# Fitting a helical minibinder to a TraR/DksA family regulator

The site poses a problem of mixed chemistry. Exposed leucine and isoleucine side chains share a helical surface with charged and polar groups, so a binder has to cover the hydrocarbon without stranding its polar neighbors away from water. The target is a TraR/DksA family transcriptional regulator from Desulfovibrionaceae, and the binder is a 78-residue miniprotein that meets it with two helices.

Target sequence: MTLTTQQRNELRERMQREIDGLEESIARLEQGLNPVAPDAAIGRLSRLDTMLNQGINQSSLSQSRTRLVRLQHALKRIDDPDFGTCAECGEAIPIARLLALPECDCCVECAE

Starting binder sequence: SGLPGESREERRARRERLIAEANAERSAQQEAAEREIREVFQDELGGRGEAYLQNYLRRARLLYSKKRSAARTAILAQ

Folding the sequences together gives this model.
């Protein structure tokens, strides 16, 4: 157990801020995916524009949902004695990595 | 995590190969998409609208950058 109380509180606050931000971003992206009837009179440029924007938004939504789930899971476990321990090799995850990516469950070596 | 009997080095090498393959596939798809975008601009605008063309190409590059990132993440989760 190597996390101090202050470090644990910093991680908790950071994870909560990121969860709140992700929930807001997901809500905006979900609104932007509501169907809009294509106007065939506009031609191929309008179809290209719709395809690219929808593709970008869908990819962003998928990434945000995945990270949200991982952050929520990490937050539930933040007070566990083994929090911050690599799930693959059992080594302590460096605090700098936890601060940069609080939802991680692997050290850099195992994540590669 | 990883295949039965697979060493840590073997897992890393397999993941690197899968990521390289996924990146090559997405890059080929990106090239095809950019080619289609240029074709549409030639057909619809006769080669005019360079700023619009660059905007569409930028969005295609962004889309495929996101797809490569997603594929890497999925492979590393295995």
């Amino acid at each position: 157990m190597t996390l101090t109380t202050q470090q644990r509180n910093e991680l908790r606050e950071r994870m909560q801020r990121e969860i709140d931000g992700l929930e807001e971003s997901i809500a905006r992206l979900e609104q932007g995916l509501n169907p809009v009837a294509p106007d065939a009179a506009i031609g191929r440029l309008s179809r290209l524009d719709t395809m690219l924007n929808q593709g970008i938004n869908q990819s962003s939504l998928s990434q945000s949902r995945t990270r949200l789930v991982r952050l929520q899971h990490a937050l539930k476990r933040i007070d566990d004695p083994d929090f911050g321990t690599c799930a693959e090799c059992g080594e302590a995850i460096p605090i700098a990595r936890l601060l940069a990516l609080p939802e991680c469950d692997c050290c850099v070596e195992c994540a590669e | 995590s990883g295949l039965p009997g697979e060493s840590r080095e073997e897992r890393r090498a397999r993941r690197e190969r899968l990521i390289a393959e996924a990146n090559a596939e997405r890059s080929a798809q990106q090239e095809a998409a950019e080619r289609e975008i240029r074709e549409v601009f030639q057909d619809e605008l006769g080669g005019r609208g360079e700023a619009y063309l660059q905007n569409y190409l930028r969005r295609a590059r962004l889309l495929y950058s996101k797809k490569r990132s997603a594929a890497r993440t999925a492979i590393l989760a295995q």

At the start, binder helix 1 lies against target R44, L45 and L48 and also reaches target E88, while helix 2 follows the target from L45 to S60. All structures and binding effects here are computed predictions, and none is an experimental measurement. Every mutation is in the binder, and each round builds on the running best.

## Round 1: A70N

When A70N is modeled, the complex is strongly stabilized. The alanine, on helix 2, has no lasting contact with the target. Asparagine hydrogen-bonds to the backbone of target S59 and to target Q63, and also rests against Q63. Its amide can both donate and accept hydrogen bonds, which probably suits this polar end of the site. A70N is carried forward.

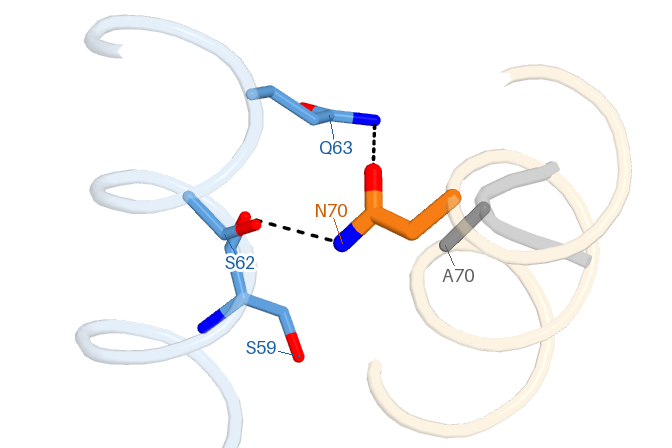
A70N beside target S59, S62 and Q63, with the old side chain in gray, the new one in orange and target residues in blue. In every panel, a dashed line is a polar contact in that particular model; the description keeps to bonds found in a majority of the models.

## Round 2: L62V

Against the running best, L62V likely ties on binding. Both side chains reach from helix 2 to target I56, although binder R59 loses its packing against target L52 and I56 in the variant. A smaller aliphatic group appears sufficient here but offers no advantage, so L62 stays.

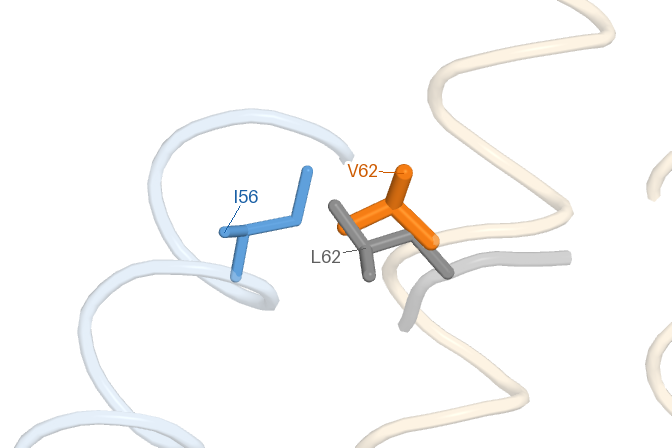
L62V beside target I56.

## Round 3: R8K

The R8K variant is predicted to perform on par with the running best. On helix 1, arginine grazes target C89 and C110, and lysine grazes target E109 and C110. Keeping the charge at such a peripheral position plausibly changes little. R8 stays.

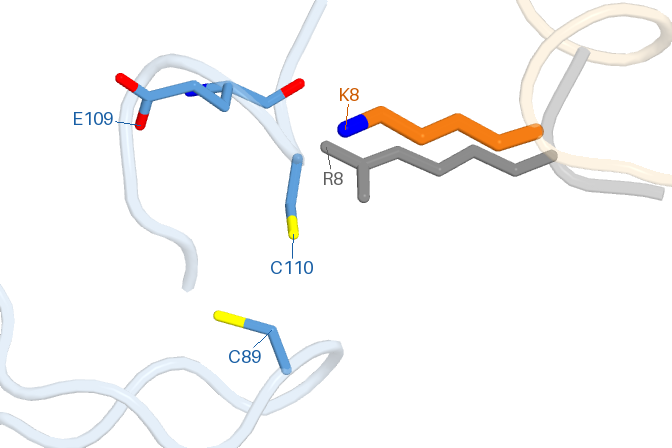
R8K with target C89, E109 and C110.

## Round 4: E16R and Y56L

Relative to the running best, E16R with Y56L gives a better predicted binder. On helix 2, Y56 hydrogen-bonds to the backbone of target L45 and lies against L48, D49 and L52. Leucine gives up that bond and contacts target L45, D49 and L52. Nearby, binder E44 gains hydrogen bonds to the backbone of target R44 and L45, and binder Y52 settles against target L45. Binder I37 and R59 lose their packing with target L48 and L52, respectively.

On helix 1, position 16 goes from no stable contact to brushing target E112. The smaller leucine may let its neighbors seat better, but the round does not separate the two mutations. Both are carried forward.

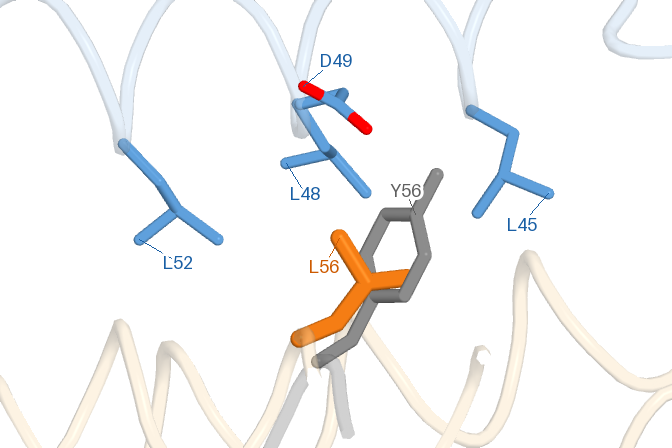
Y56L among target L45, L48, D49 and L52.

## Round 5: I37R and N70S

When I37R and N70S are modeled together, the complex is severely destabilized. The variant cannot be placed reliably, so its contacts are unknown. In the running best, I37 on helix 1 skims target L48 and L52, and N70 bonds to target S59 and Q63. A charge beside those leucines could be costly, as could a serine too short to replace the amide. Neither mutation is kept.

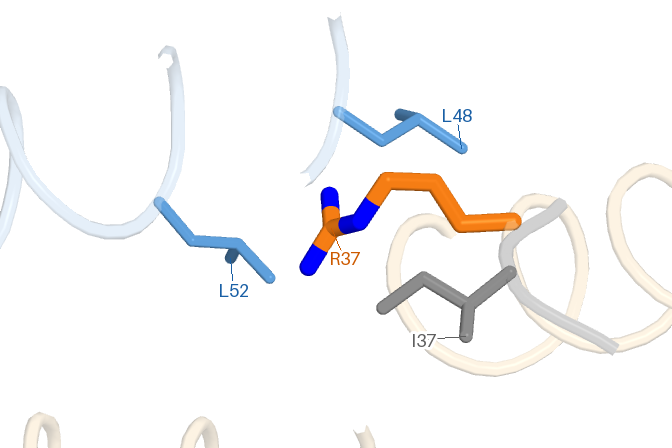
I37R near target L48 and L52, with the variant overlaid on the earlier design's pose.

## Round 6: E36N and Y52R

Against the running best, E36N with Y52R likely comes out even on binding. E36 on helix 1 leans on target L48, whereas asparagine only brushes R44 and L48. On helix 2, R52 preserves the tyrosine's contact with target L45 but not its hydrogen bond to D49. These losses seem affordable, unless the mutations offset each other. The running best is unchanged.

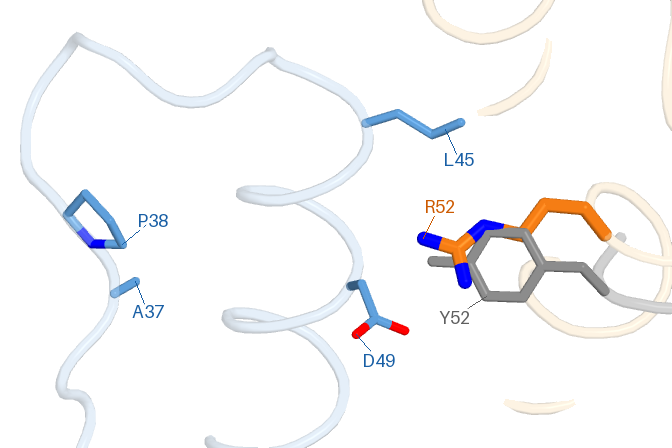
Y52R with target A37, P38, L45 and D49.

## Round 7: A33L

The A33L variant is expected to bind about as well as the running best. The helix 1 alanine has no consistent partner, and leucine only just reaches target L48 and L52, while binder R59 regains contact with L52. The added hydrocarbon probably buries too little surface to matter. A33 stays.

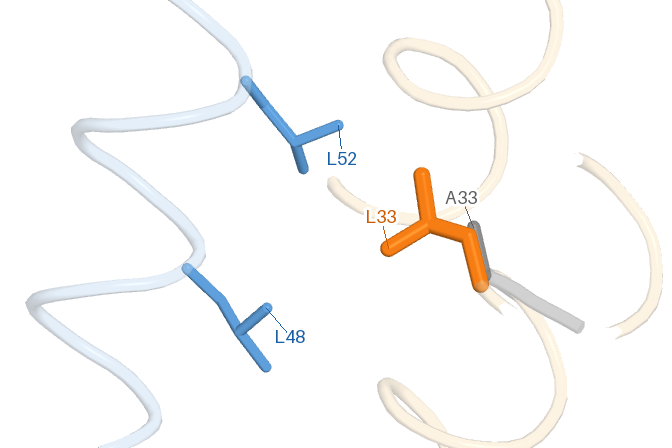
A33L near target L48 and L52.

## Round 8: K66I and L76I

Relative to the running best, K66I with L76I improves predicted binding. Both sit on helix 2. K66 lies along target I56 and S59 and hydrogen-bonds to S60 and Q63, while isoleucine keeps only the S59 contact. Position 76 loses a faint contact with target A111.

The contacts do not explain the gain. Avoiding the cost of partly burying a lysine is one possibility, but neither mutation is tested alone. Both are carried forward.

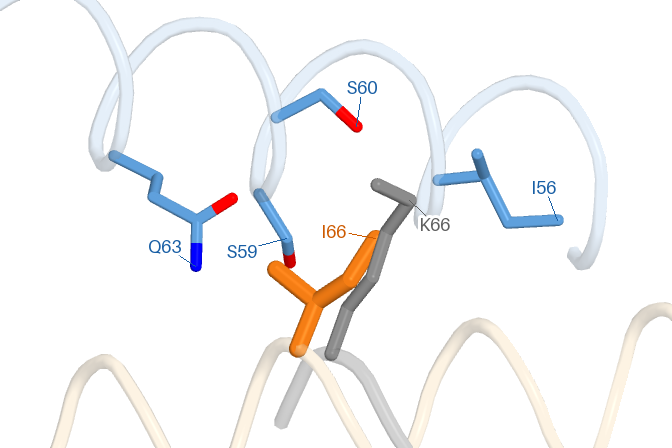
K66I with target I56, S59, S60 and Q63.

## Round 9: Y52V

When Y52V is modeled, the stability of the complex is essentially unaffected. Valine still meets target L45 but cannot hydrogen-bond to D49. Binder F41 and L56 lose their packing with target L45 and D49, respectively, and binder R59 picks up target L52. As in round 6, the tyrosine hydroxyl looks dispensable. Y52 stays.

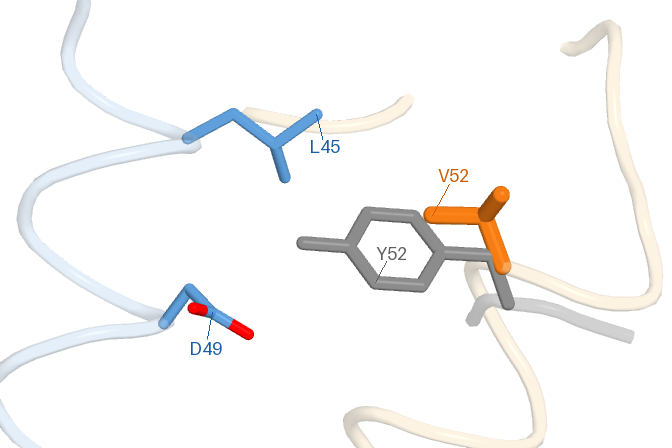
Y52V beside target L45 and D49.

## Round 10: R8K and L56E

Against the running best, R8K with L56E likely loses on binding. Position 8 trades a glancing contact with target C89 for one with C110. At position 56, a leucine that covers target L45, D49 and L52 becomes a carboxylate close to that of D49, and several neighboring contacts rearrange. Since R8K alone ties in round 3, charge repulsion and lost nonpolar packing are the likelier causes. The pair is dropped.

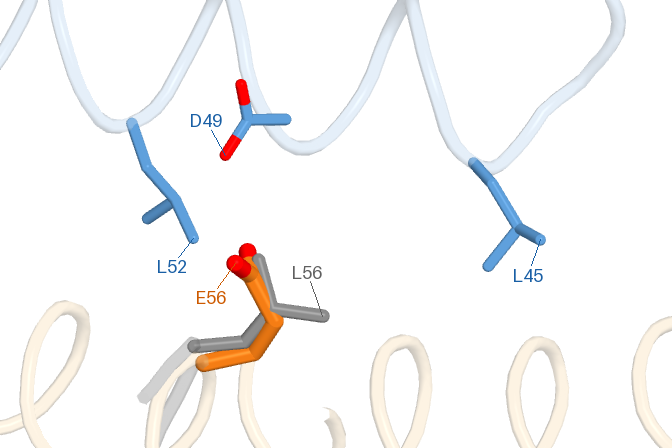
L56E with target L45, D49 and L52.

## Round 11: L56F and R72Y

The variant with L56F and R72Y is predicted to perform far worse than the running best. No trustworthy bound arrangement emerges, which leaves only the old contacts as a guide. L56 fits against target L45, D49 and L52, and R72 on helix 2 hydrogen-bonds to the backbone of target A111. An aromatic ring could disturb either spot. Both mutations are set aside.

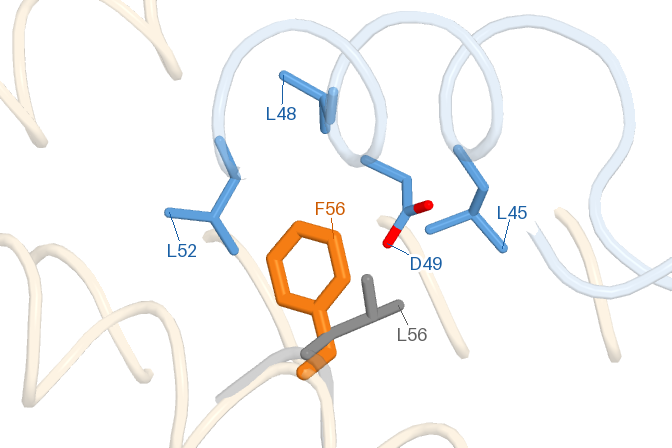
L56F with target L45, L48, D49 and L52.

## Round 12: F41V and Y52V

Relative to the running best, F41V with Y52V makes an equivalent binder in the model. F41 on helix 1 rests on target L45, which V41 hardly reaches. V52 again keeps target L45 and gives up the bond to D49, while binder E44 and L56 shed some contacts. Other binder residues surround target L45, which may be why neither ring is required. The running best stands.

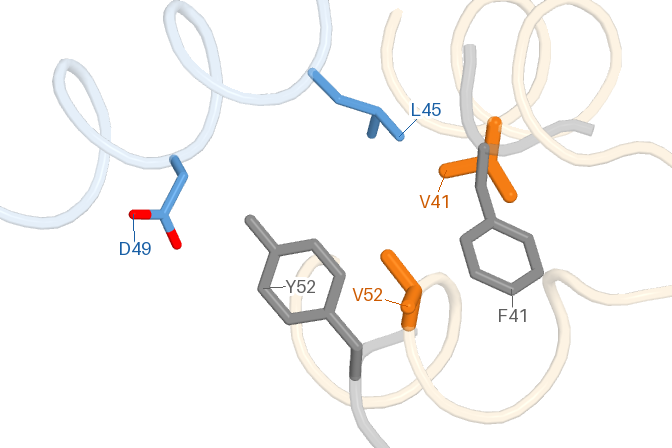
Y52V and F41V with target L45 and D49.

## Round 13: L56F and N70T

When L56F and N70T are modeled, the complex is destabilized. Phenylalanine keeps target D49 and L52 but exchanges L45 for L48, resembling the starting tyrosine. Threonine loses the asparagine's bond to the target S59 backbone and only grazes Q63. Binder E36 and E44 also lose contacts, although binder R15 gains a bond to the target C110 backbone. Either the ring or the missing amide could be responsible, and neither mutation is kept.

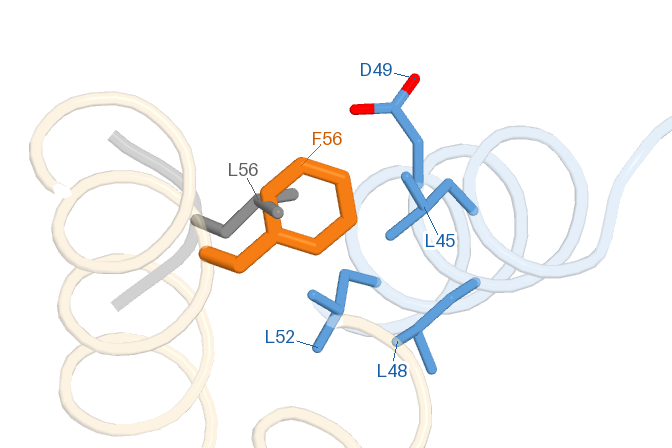
L56F among target L45, L48, D49 and L52.

## Round 14: V40Y and Y52I

Against the running best, V40Y with Y52I likely loses heavily on binding. V40 on helix 1 nestles among target R44, L45 and L48. Tyrosine loses L48, and binder E44 no longer bonds to the target backbone. I52 lacks the bond to target D49 and scarcely meets L45. Position 52 tolerates valine, so crowding at position 40 is the stronger suspect, though isoleucine may contribute. The pair is dropped.

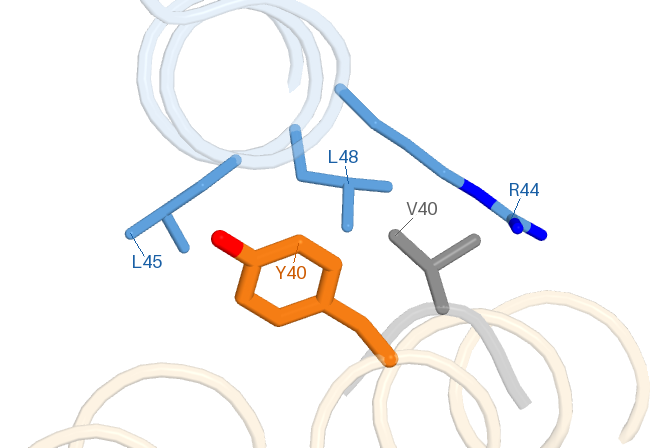
V40Y with target R44, L45 and L48.

## Round 15: R8E and E44D

The variant with R8E and E44D is computed to bind less well than the running best. E44 on helix 1 lies against target G43, R44 and L45 and bonds to the backbone of the latter two. Aspartate, one methylene shorter, merely brushes target L45. Position 8 moves from the fringe of target C89 to that of the like-charged E88. Binder R12 loses its bond to the target E109 backbone, and binder L45 parts from target L45. Shorter reach and charge reversal may both matter. Neither mutation is kept.

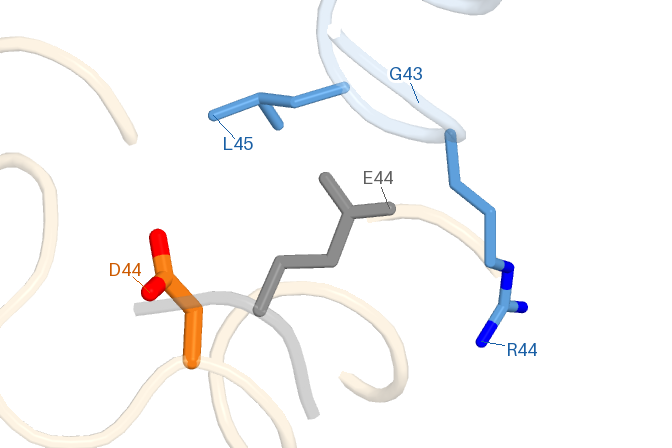
E44D beside target G43, R44 and L45.

## Round 16: L63V

Relative to the running best, L63V makes a poorer predicted binder. Both residues contact target G55 and I56 from helix 2. Elsewhere, binder F41 loses target L45, while binder R59 gains target L52 and binder N70 gains a bond to target Q63. These shifts offer no clear explanation. Leucine may better fill the space over the glycine, and it generally favors helices more than valine does. L63 stays.

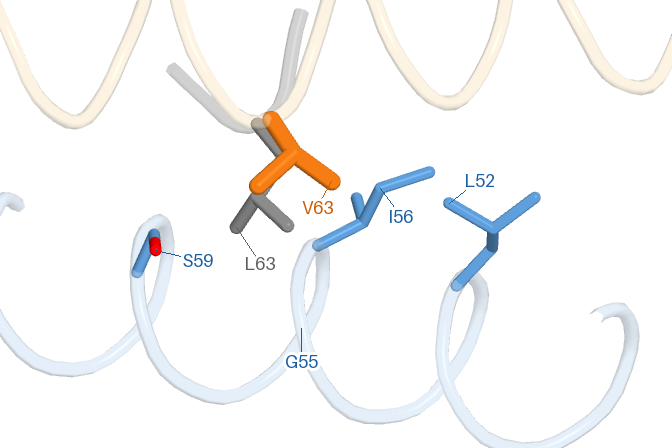
L63V with target L52, G55, I56 and S59.

## Round 17: R11K and F41I

When R11K and F41I are modeled, the complex is about as stable as before. On helix 1, lysine preserves the salt bridge to target E88, and isoleucine preserves the contact with target L45. Binder E44 loses its bonds to the target backbone at no evident cost, so their loss alone probably cannot explain rounds 14 and 15. The running best is unchanged.

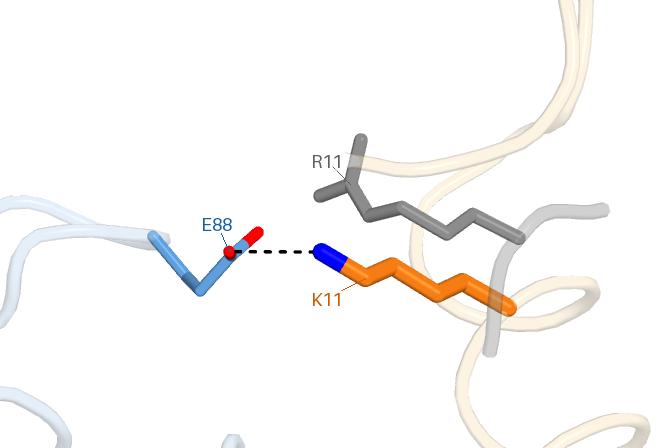
R11K beside target E88.

## Round 18: E36I

Against the running best, E36I likely ties on binding. Glutamate and isoleucine both lean on target L48, suggesting that this contact does not depend on the charge. E36 stays.

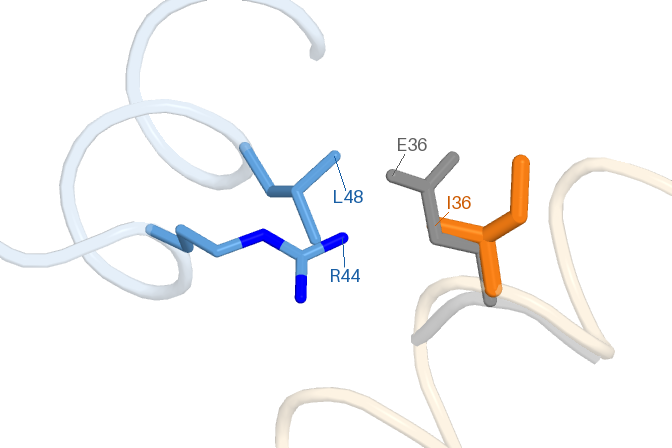
E36I with target R44 and L48.

## The best design

The overall best is the round 8 design, which carries E16R, Y56L, K66I, A70N and L76I and is predicted to bind far better than the start.

Its sequence: SGLPGESREERRARRRRLIAEANAERSAQQEAAEREIREVFQDELGGRGEAYLQNLLRRARLLYSIKRSNARTAIIAQ

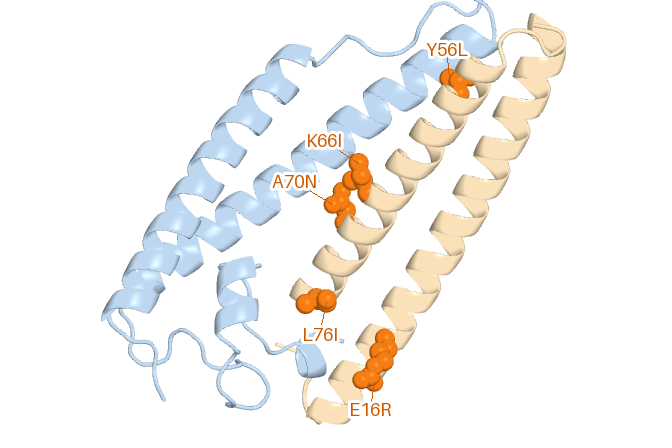
The whole final complex, with the target in pale blue, the binder in pale orange and side chains that differ from the start as orange spheres.

## What this target wants

The predictions favor aliphatic side chains of matched size along the target's nonpolar stripe: binder V40 at target L45 and L48, binder L56 at target L45 and L52, and binder L63 over target G55 and I56. At the polar end they favor asparagine at binder position 70, facing target S59 and Q63. The evidence for N70 and L63 comes from single mutations, whereas the preferences for V40, E44, L56 and I66 rest on pairs.

In the best model, binder R11, D43 and R59 form salt bridges with target E88, R44 and D49, respectively. Of these, only position 11 is varied, and lysine appears to serve equally well. Binder positions 33, 36, 41, 52 and 62 each accept at least one substitution with little predicted change.

The predictions argue against an acid at binder position 56 and valine at 63. With less certainty, because the mutations come in pairs, they also disfavor aromatic rings at 40, 56 and 72, arginine at 37, glutamate at 8, aspartate at 44, and serine or threonine at 70.